The target is an archaeal Roadblock/LAMTOR2 domain-containing protein.

Target sequence: MELKPSLRALRQSCGAIASAVVSRDGLVIAADLPDGVSMETFGIMCATLLGAASTAHSELRVGTPQRVIVESEDTKMVLIGAGRKALIVAVISRRGDVSQAIKKLDEMAEMIKLI

Starting minibinder: SSILDELPPGEGELREAVREFMDESKEFRQNAEEFYDEGLEDDEELRQELIREGERLIDIVDDLIREASGSVKVVIVLKALRFLILQQIKRLKQ

Here is the predicted structure of the unmutated complex.
């Protein structure tokens, strides 16, 4: 599994401005982040976002969320689970291809699951 | 760009305490993941040691959240870490 190249492909092919593979405990496994971004803080907050979404679903006794999407004026942040131990996140610019990014994230998540 | 830079100037003791907590929290999360990754789940003594460490960190972070109350971003990160530590403690107790 070549995580760094896959993250760079998100930037180059899908218009991602940030991406990472993060443990569900917030430990960063791999990242492609802009200068000035705290990798540690970004990982902690991404894991918390997915964990909180999962907790909210558990309170309703519904299934695990497939994706968390956070939309802002200039970006869409997409988080997905990658097996029981990890998640993948990408922040896609307004000009980027969110649908292509989601397909790429799904592929990466399947690869991470098999390890 | 460290979250520590969000604390006011002149809060050196608080900044150091938050820095130490961030380091210890990271070590705890790594140790808990290693506990499962290395198949140590049958080691009850280690399990209890990890639970005690997590609970100690919860006590510390509660104090730090109170002390850092004027720094919104620091409080948010501390609360996020508190949540992650609690989730790991819960898993360890199962």
């Amino acid at each position: 599994m070549e995580l760094k190249p896959s993250l760079r492909a998100l930037r180059q092919s899908c218009g991602a401005i940030a991406s990472a593979v993060v443990s569900r405990d917030g430990l960063v496994i791999a990242a492609d982040l802009p200068d000035g971004v705290s990798m540690e803080t970004f990982g902690i907050m991404c894991a918390t976002l997915l964990g909180a979404a999962s907790t909210a679903h558990s309170e309703l006794r519904v299934g695990t969320p497939q994706r968390v999407i956070v939309e802002s004026e200039d970006t869409k942040m997409v988080l997905i689970g990658a097996g029981r131990k990890a998640l993948i996140v990408a922040v896609i610019s307004r000009r980027g291809d969110v649908s292509q990014a989601i397909k790429k994230l799904d592929e990466m998540a399947e690869m991470i699951k098999l390890i | 760009s460290s979250i520590l830079d969000e604390l006011p100037p002149g809060e050196g003791e608080l900044r150091e305490a938050v820095r130490e907590f961030m380091d210890e929290s990271k070590e705890f999360r790594q140790n808990a993941e290693e506990f499962y990754d290395e198949g140590l789940e049958d080691d009850e003594e280690l399990r209890q040691e990890l639970i005690r460490e997590g609970e100690r960190l919860i006590d510390i972070v509660d104090d730090l959240i109170r002390e850092a109350s004027g720094s919104v971003k620091v409080v948010i990160v501390l609360k996020a870490l508190r949540f992650l530590i609690l989730q790991q403690i819960k898993r360890l107790k199962q």

All structures here are computer models, and every verdict on binding is a prediction drawn from them, not a measurement.

## Mutant 1: Ala80

The first change is glutamine in place of Ala80, which sits in the binder's third helix against the target's Met45 and Thr48. Compared with the starting design, our initial reference, the result is a large predicted loss. No reliable binding pose emerges, probably because a long polar side chain does not fit this close to the target's helix.

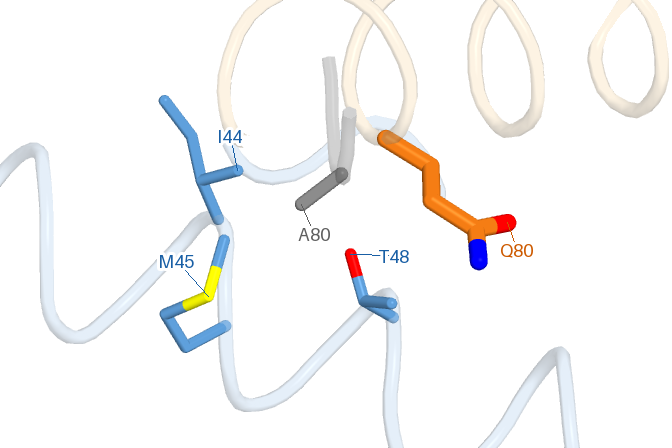
Glutamine in place of Ala80 near target Ile44, Met45 and Thr48, with the old side chain gray, the new one orange and target residues blue. Only one of the repeated predictions is pictured each time, with dashes for its possible hydrogen bonds; the discussion ignores those that don't recur across predictions.

## Mutant 2: Asp37 and Ala80

Alanine goes in place of Asp37, a first-helix residue salt-bridged to target Lys85, and leucine in place of Ala80, beside target Met45 and Thr48. The pair is predicted to bind far worse, and its placement is uncertain. Either change could be responsible, though crowding at position 80 would explain both the leucine and glutamine results.

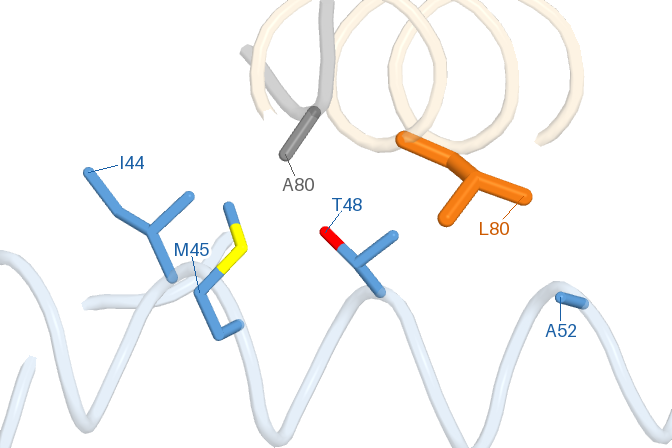
Leucine in place of Ala80, with target Ile44, Met45, Thr48 and Ala52.

## Mutant 3: Leu81

Next comes lysine in place of Leu81, a third-helix residue resting on target Ile44. Predicted binding falls steeply, leaving no trustworthy complex. A charged group is likely a poor partner for isoleucine's hydrocarbon surface.

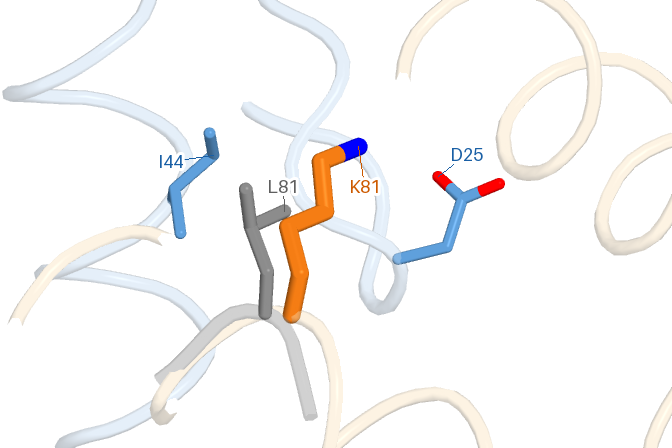
Lysine in place of Leu81, with target Asp25 and Ile44.

## Mutant 4: Ser1 and Arg29

This mutant has alanine in place of Ser1 and tyrosine in place of Arg29. The terminal serine hydrogen-bonds to the backbone of target Gly36. The arginine, in the first helix, bonds to the backbone of target Asp25 and lies against that residue and Leu27.

The outcome is a predicted loss, with no dependable pose. Losing either hydrogen bond might account for it.

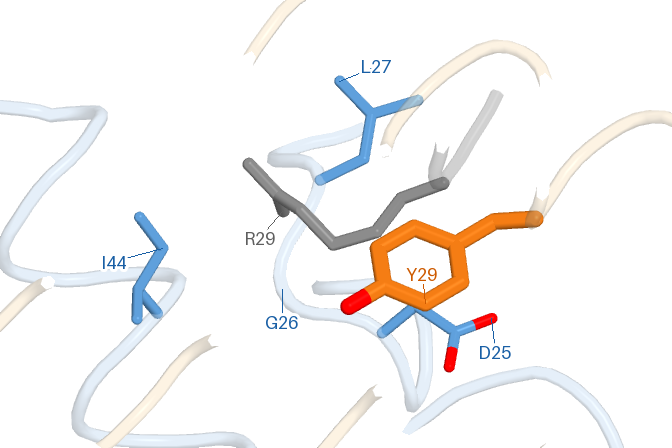
Tyrosine in place of Arg29, with target Asp25, Gly26, Leu27 and Ile44.

## Mutant 5: Leu81

Here alanine stands in place of Leu81, the partner of target Ile44. This mutant is predicted to bind much worse and cannot be placed with confidence. Alanine is nonpolar but probably too short to cover the isoleucine.

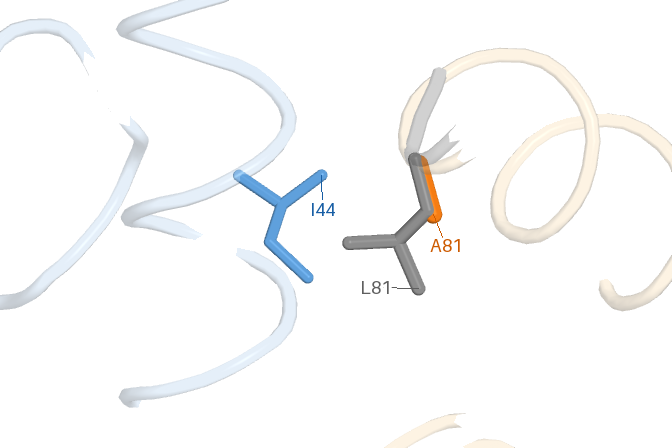
Alanine in place of Leu81, with target Ile44.

## Mutant 6: Ala80

Glycine goes in place of Ala80, which contacts target Met45 and Thr48. This brings a predicted gain, and the mutant becomes the reference. Gly80 only grazes target Ile44 and Thr48. Glycine usually costs helix stability, but removing the methyl group may let the two surfaces settle closer, consistent with the losses seen with larger residues.

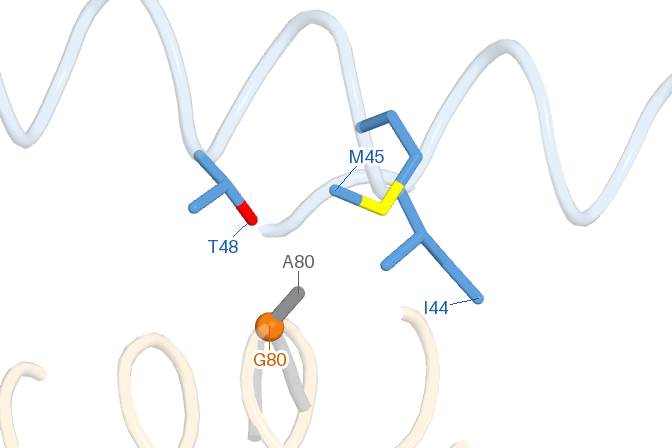
Glycine in place of Ala80, with target Ile44, Met45 and Thr48.

## Mutant 7: Gln30 and Leu84

The changes are serine in place of Gln30, which meets target Leu27 from the first helix, and phenylalanine in place of Leu84, which meets target Ile44 and Ala47 from the third. A large predicted loss follows, without a convincing pose. The ring may be too bulky or the serine too short, and this pair cannot tell us which.

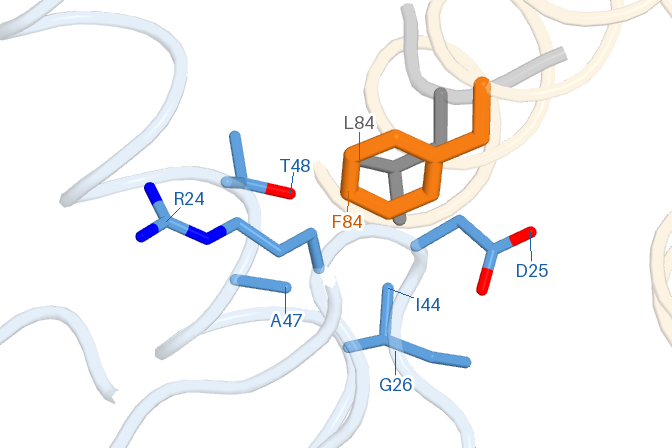
Phenylalanine in place of Leu84, with target Arg24, Asp25, Gly26, Ile44, Ala47 and Thr48.

## Mutant 8: Leu81 and Phe83

Both changes lie in the third helix: phenylalanine in place of Leu81, against target Ile44, and histidine in place of Phe83, against target Thr48 and Gly51. Binding is predicted to be far worse, and the model settles on no clear arrangement. Position 81 may need leucine's shape, while histidine may be too polar for the shallow surface at the target's glycine.

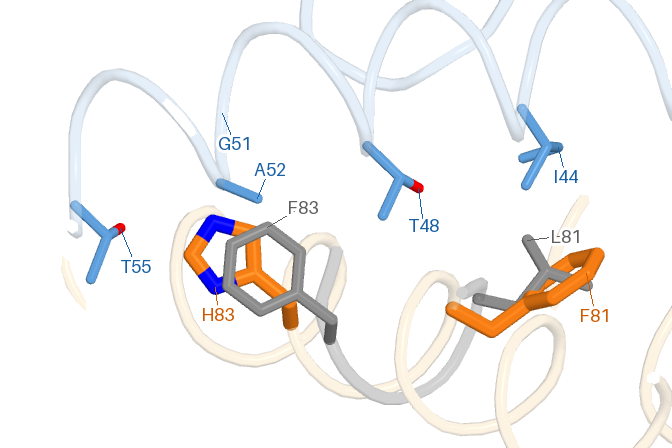
Phenylalanine in place of Leu81 and histidine in place of Phe83, with target Ile44, Thr48, Gly51, Ala52 and Thr55.

## Mutant 9: Ile76 and Phe83

Leucine in place of Ile76, a third-helix contact of target Met45, accompanies histidine in place of Phe83, which covers target Thr48 and Gly51. This mutant is predicted to bind worse. Leu76 hardly reaches Met45, and His83 keeps Thr48 but loses Gly51. Reduced coverage of the target's helix is a plausible cause, though neither change is isolated.

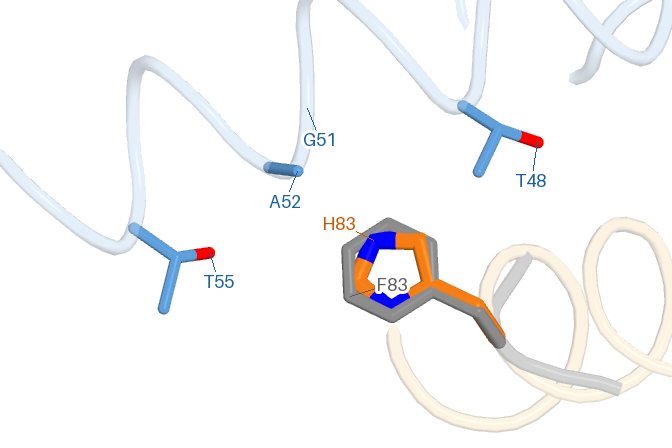
Histidine in place of Phe83, with target Thr48, Gly51, Ala52 and Thr55.

## Mutant 10: Asp37

Alanine in place of Asp37, the salt-bridge partner of target Lys85, now appears alone. Predicted binding is essentially unchanged, so the reference stays. Ala37 makes little contact with the lysine, suggesting that the bridge adds little and that leucine at position 80 drives the loss in mutant 2.

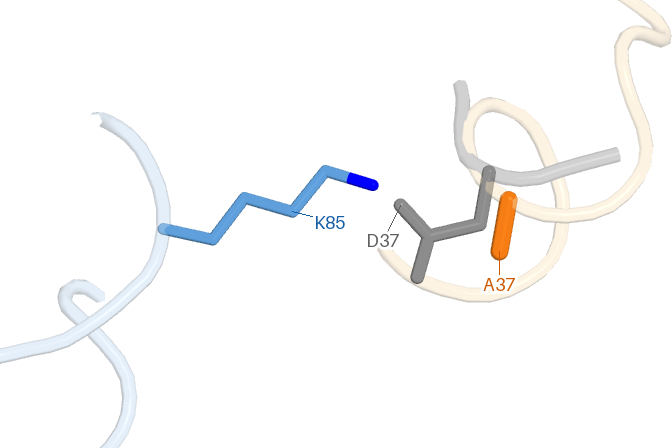
Alanine in place of Asp37, with target Lys85.

## Mutant 11: Glu33 and Glu44

The binder gets serine in place of Glu33 and glutamine in place of Glu44. Glu33, in the first helix, hydrogen-bonds to target Ser23 and lies against the similarly charged target Asp25. Glu44, in the second, has no consistent target contact.

The mutant is predicted to bind better, and both changes enter the reference. Ser33 just brushes Asp25, Gln44 still has no lasting contact, and the binder's Gln88 now rests against Asp25. Relief of charge repulsion may outweigh the lost hydrogen bond, although the gain belongs to the pair.

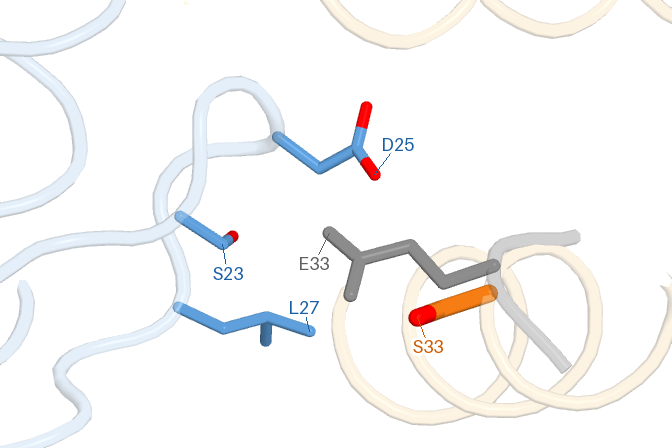
Serine in place of Glu33, with target Ser23, Asp25 and Leu27.

## Mutant 12: Gln30 and Leu81

Histidine goes in place of Gln30, next to target Leu27, and alanine in place of Leu81, next to target Ile44. The predicted loss is large. Both new residues scarcely touch those partners, and mutant 5 suggests that shortening Leu81 could be enough to explain it.

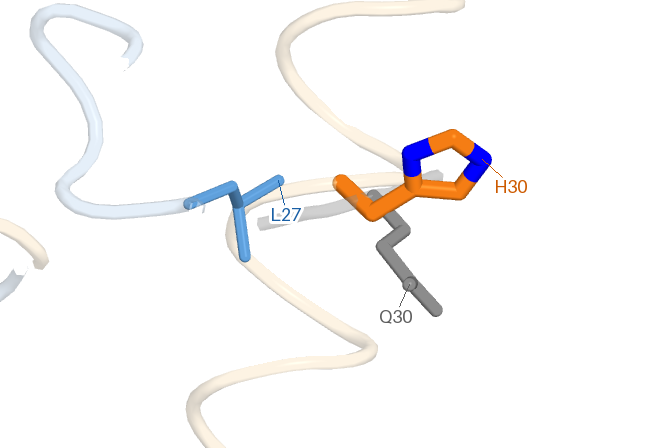
Histidine in place of Gln30, with target Leu27.

## Mutant 13: Phe28

The single change is leucine in place of Phe28, a first-helix residue without regular target contact. The prediction stays about level, and the change is not kept. Leu28 does not engage the target either. Binder Gln88 loses its packing against target Asp25, so that packing may matter little.

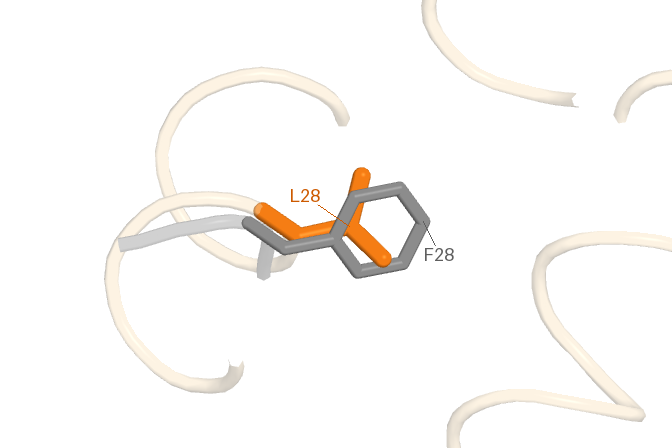
Leucine in place of Phe28, with no target residue near enough to draw.

## Mutant 14: Asp59 and Ile76

This mutant carries alanine in place of Asp59, a second-helix residue with no persistent target contact, and threonine in place of Ile76, which leans on target Met45. Together they give a predicted gain and form the new reference. Ala59 picks up no contact and Thr76 only skims Met45, so the contacts do not explain the improvement.

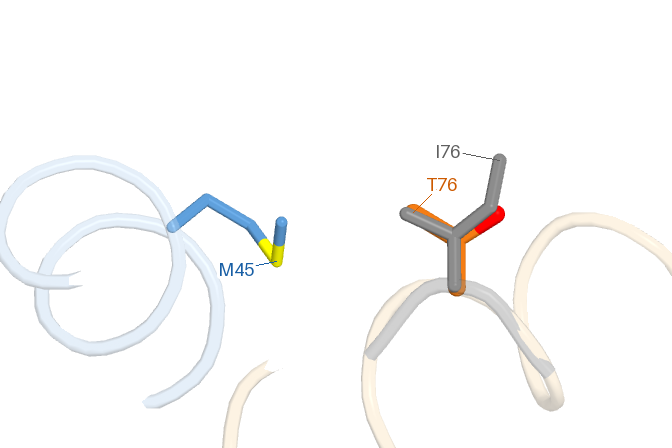
Threonine in place of Ile76, with target Met45.

## Mutant 15: Leu81 and Leu84

Methionine in place of Leu81 is paired with proline in place of Leu84. Both leucines touch target Ile44, and Leu84 also reaches target Ala47. The mutant is predicted to bind far worse, with no credible pose. Proline may distort the third helix, but methionine could contribute too.

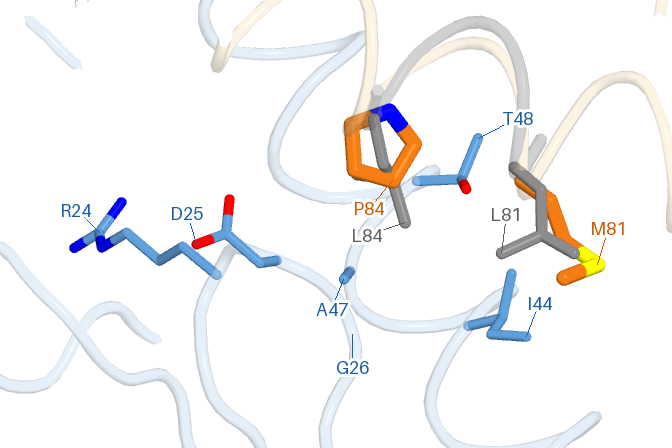
Methionine in place of Leu81 and proline in place of Leu84, with target Arg24, Asp25, Gly26, Ile44, Ala47 and Thr48.

## Mutant 16: Leu81

Methionine in place of Leu81, against target Ile44, is now the only change. It produces a large predicted loss. Met81 still lies against Ile44, so contact alone does not explain the result. Leucine's branched shape may fit in a way that a flexible, unbranched chain cannot.

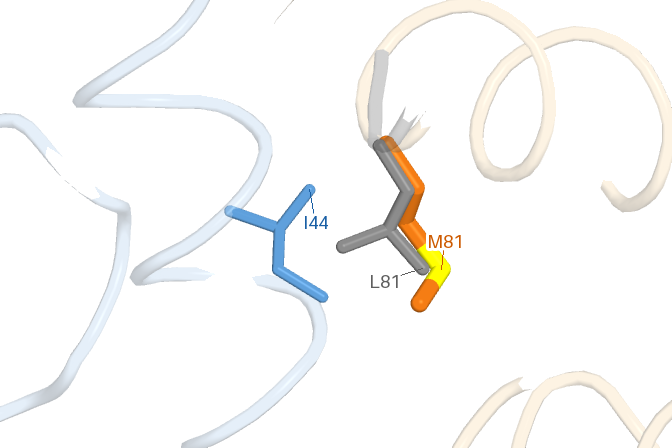
Methionine in place of Leu81, with target Ile44.

## The resulting design

The best design is mutant 14, which is predicted to bind far better than the start. It carries serine in place of Glu33, glutamine in place of Glu44, alanine in place of Asp59, threonine in place of Ile76 and glycine in place of Ala80.

Final sequence: SSILDELPPGEGELREAVREFMDESKEFRQNASEFYDEGLEDDQELRQELIREGERLIAIVDDLIREASGSVKVVTVLKGLRFLILQQIKRLKQ

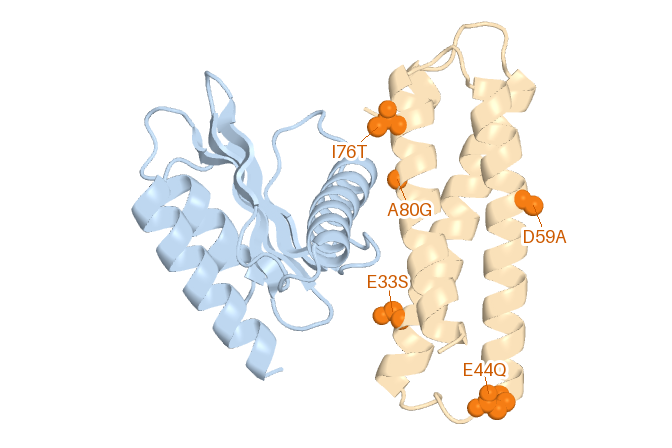
The final complex, with the target pale blue, the binder pale orange and side chains that differ from the start as orange spheres.

## What this target wants

The predictions favor a close, nonpolar fit against the target's helix. In the confidently modeled final complex, binder Leu81 and Leu84 share target Ile44, with Leu84 also on Ala47. Binder Phe83 covers target Thr48 and Gly51, while binder Val77 and Met22 meet target Met45 and Glu40, respectively. The clearest preferences are leucine at 81, where even methionine fares badly, and glycine at 80, where bulk is best avoided. Keeping Phe83 and Leu84 also looks favorable, though that evidence comes from paired changes.

At the target's Asp25–Leu27 loop, the favored designs keep binder Arg29 and Gln88 as hydrogen-bond partners of Asp25, and binder Gln30 against Leu27. A small neutral residue at binder position 33 appears preferable to an acid, again on paired evidence. The salt bridge to target Lys85 seems dispensable for predicted binding, as does a large nonpolar side chain at binder position 76.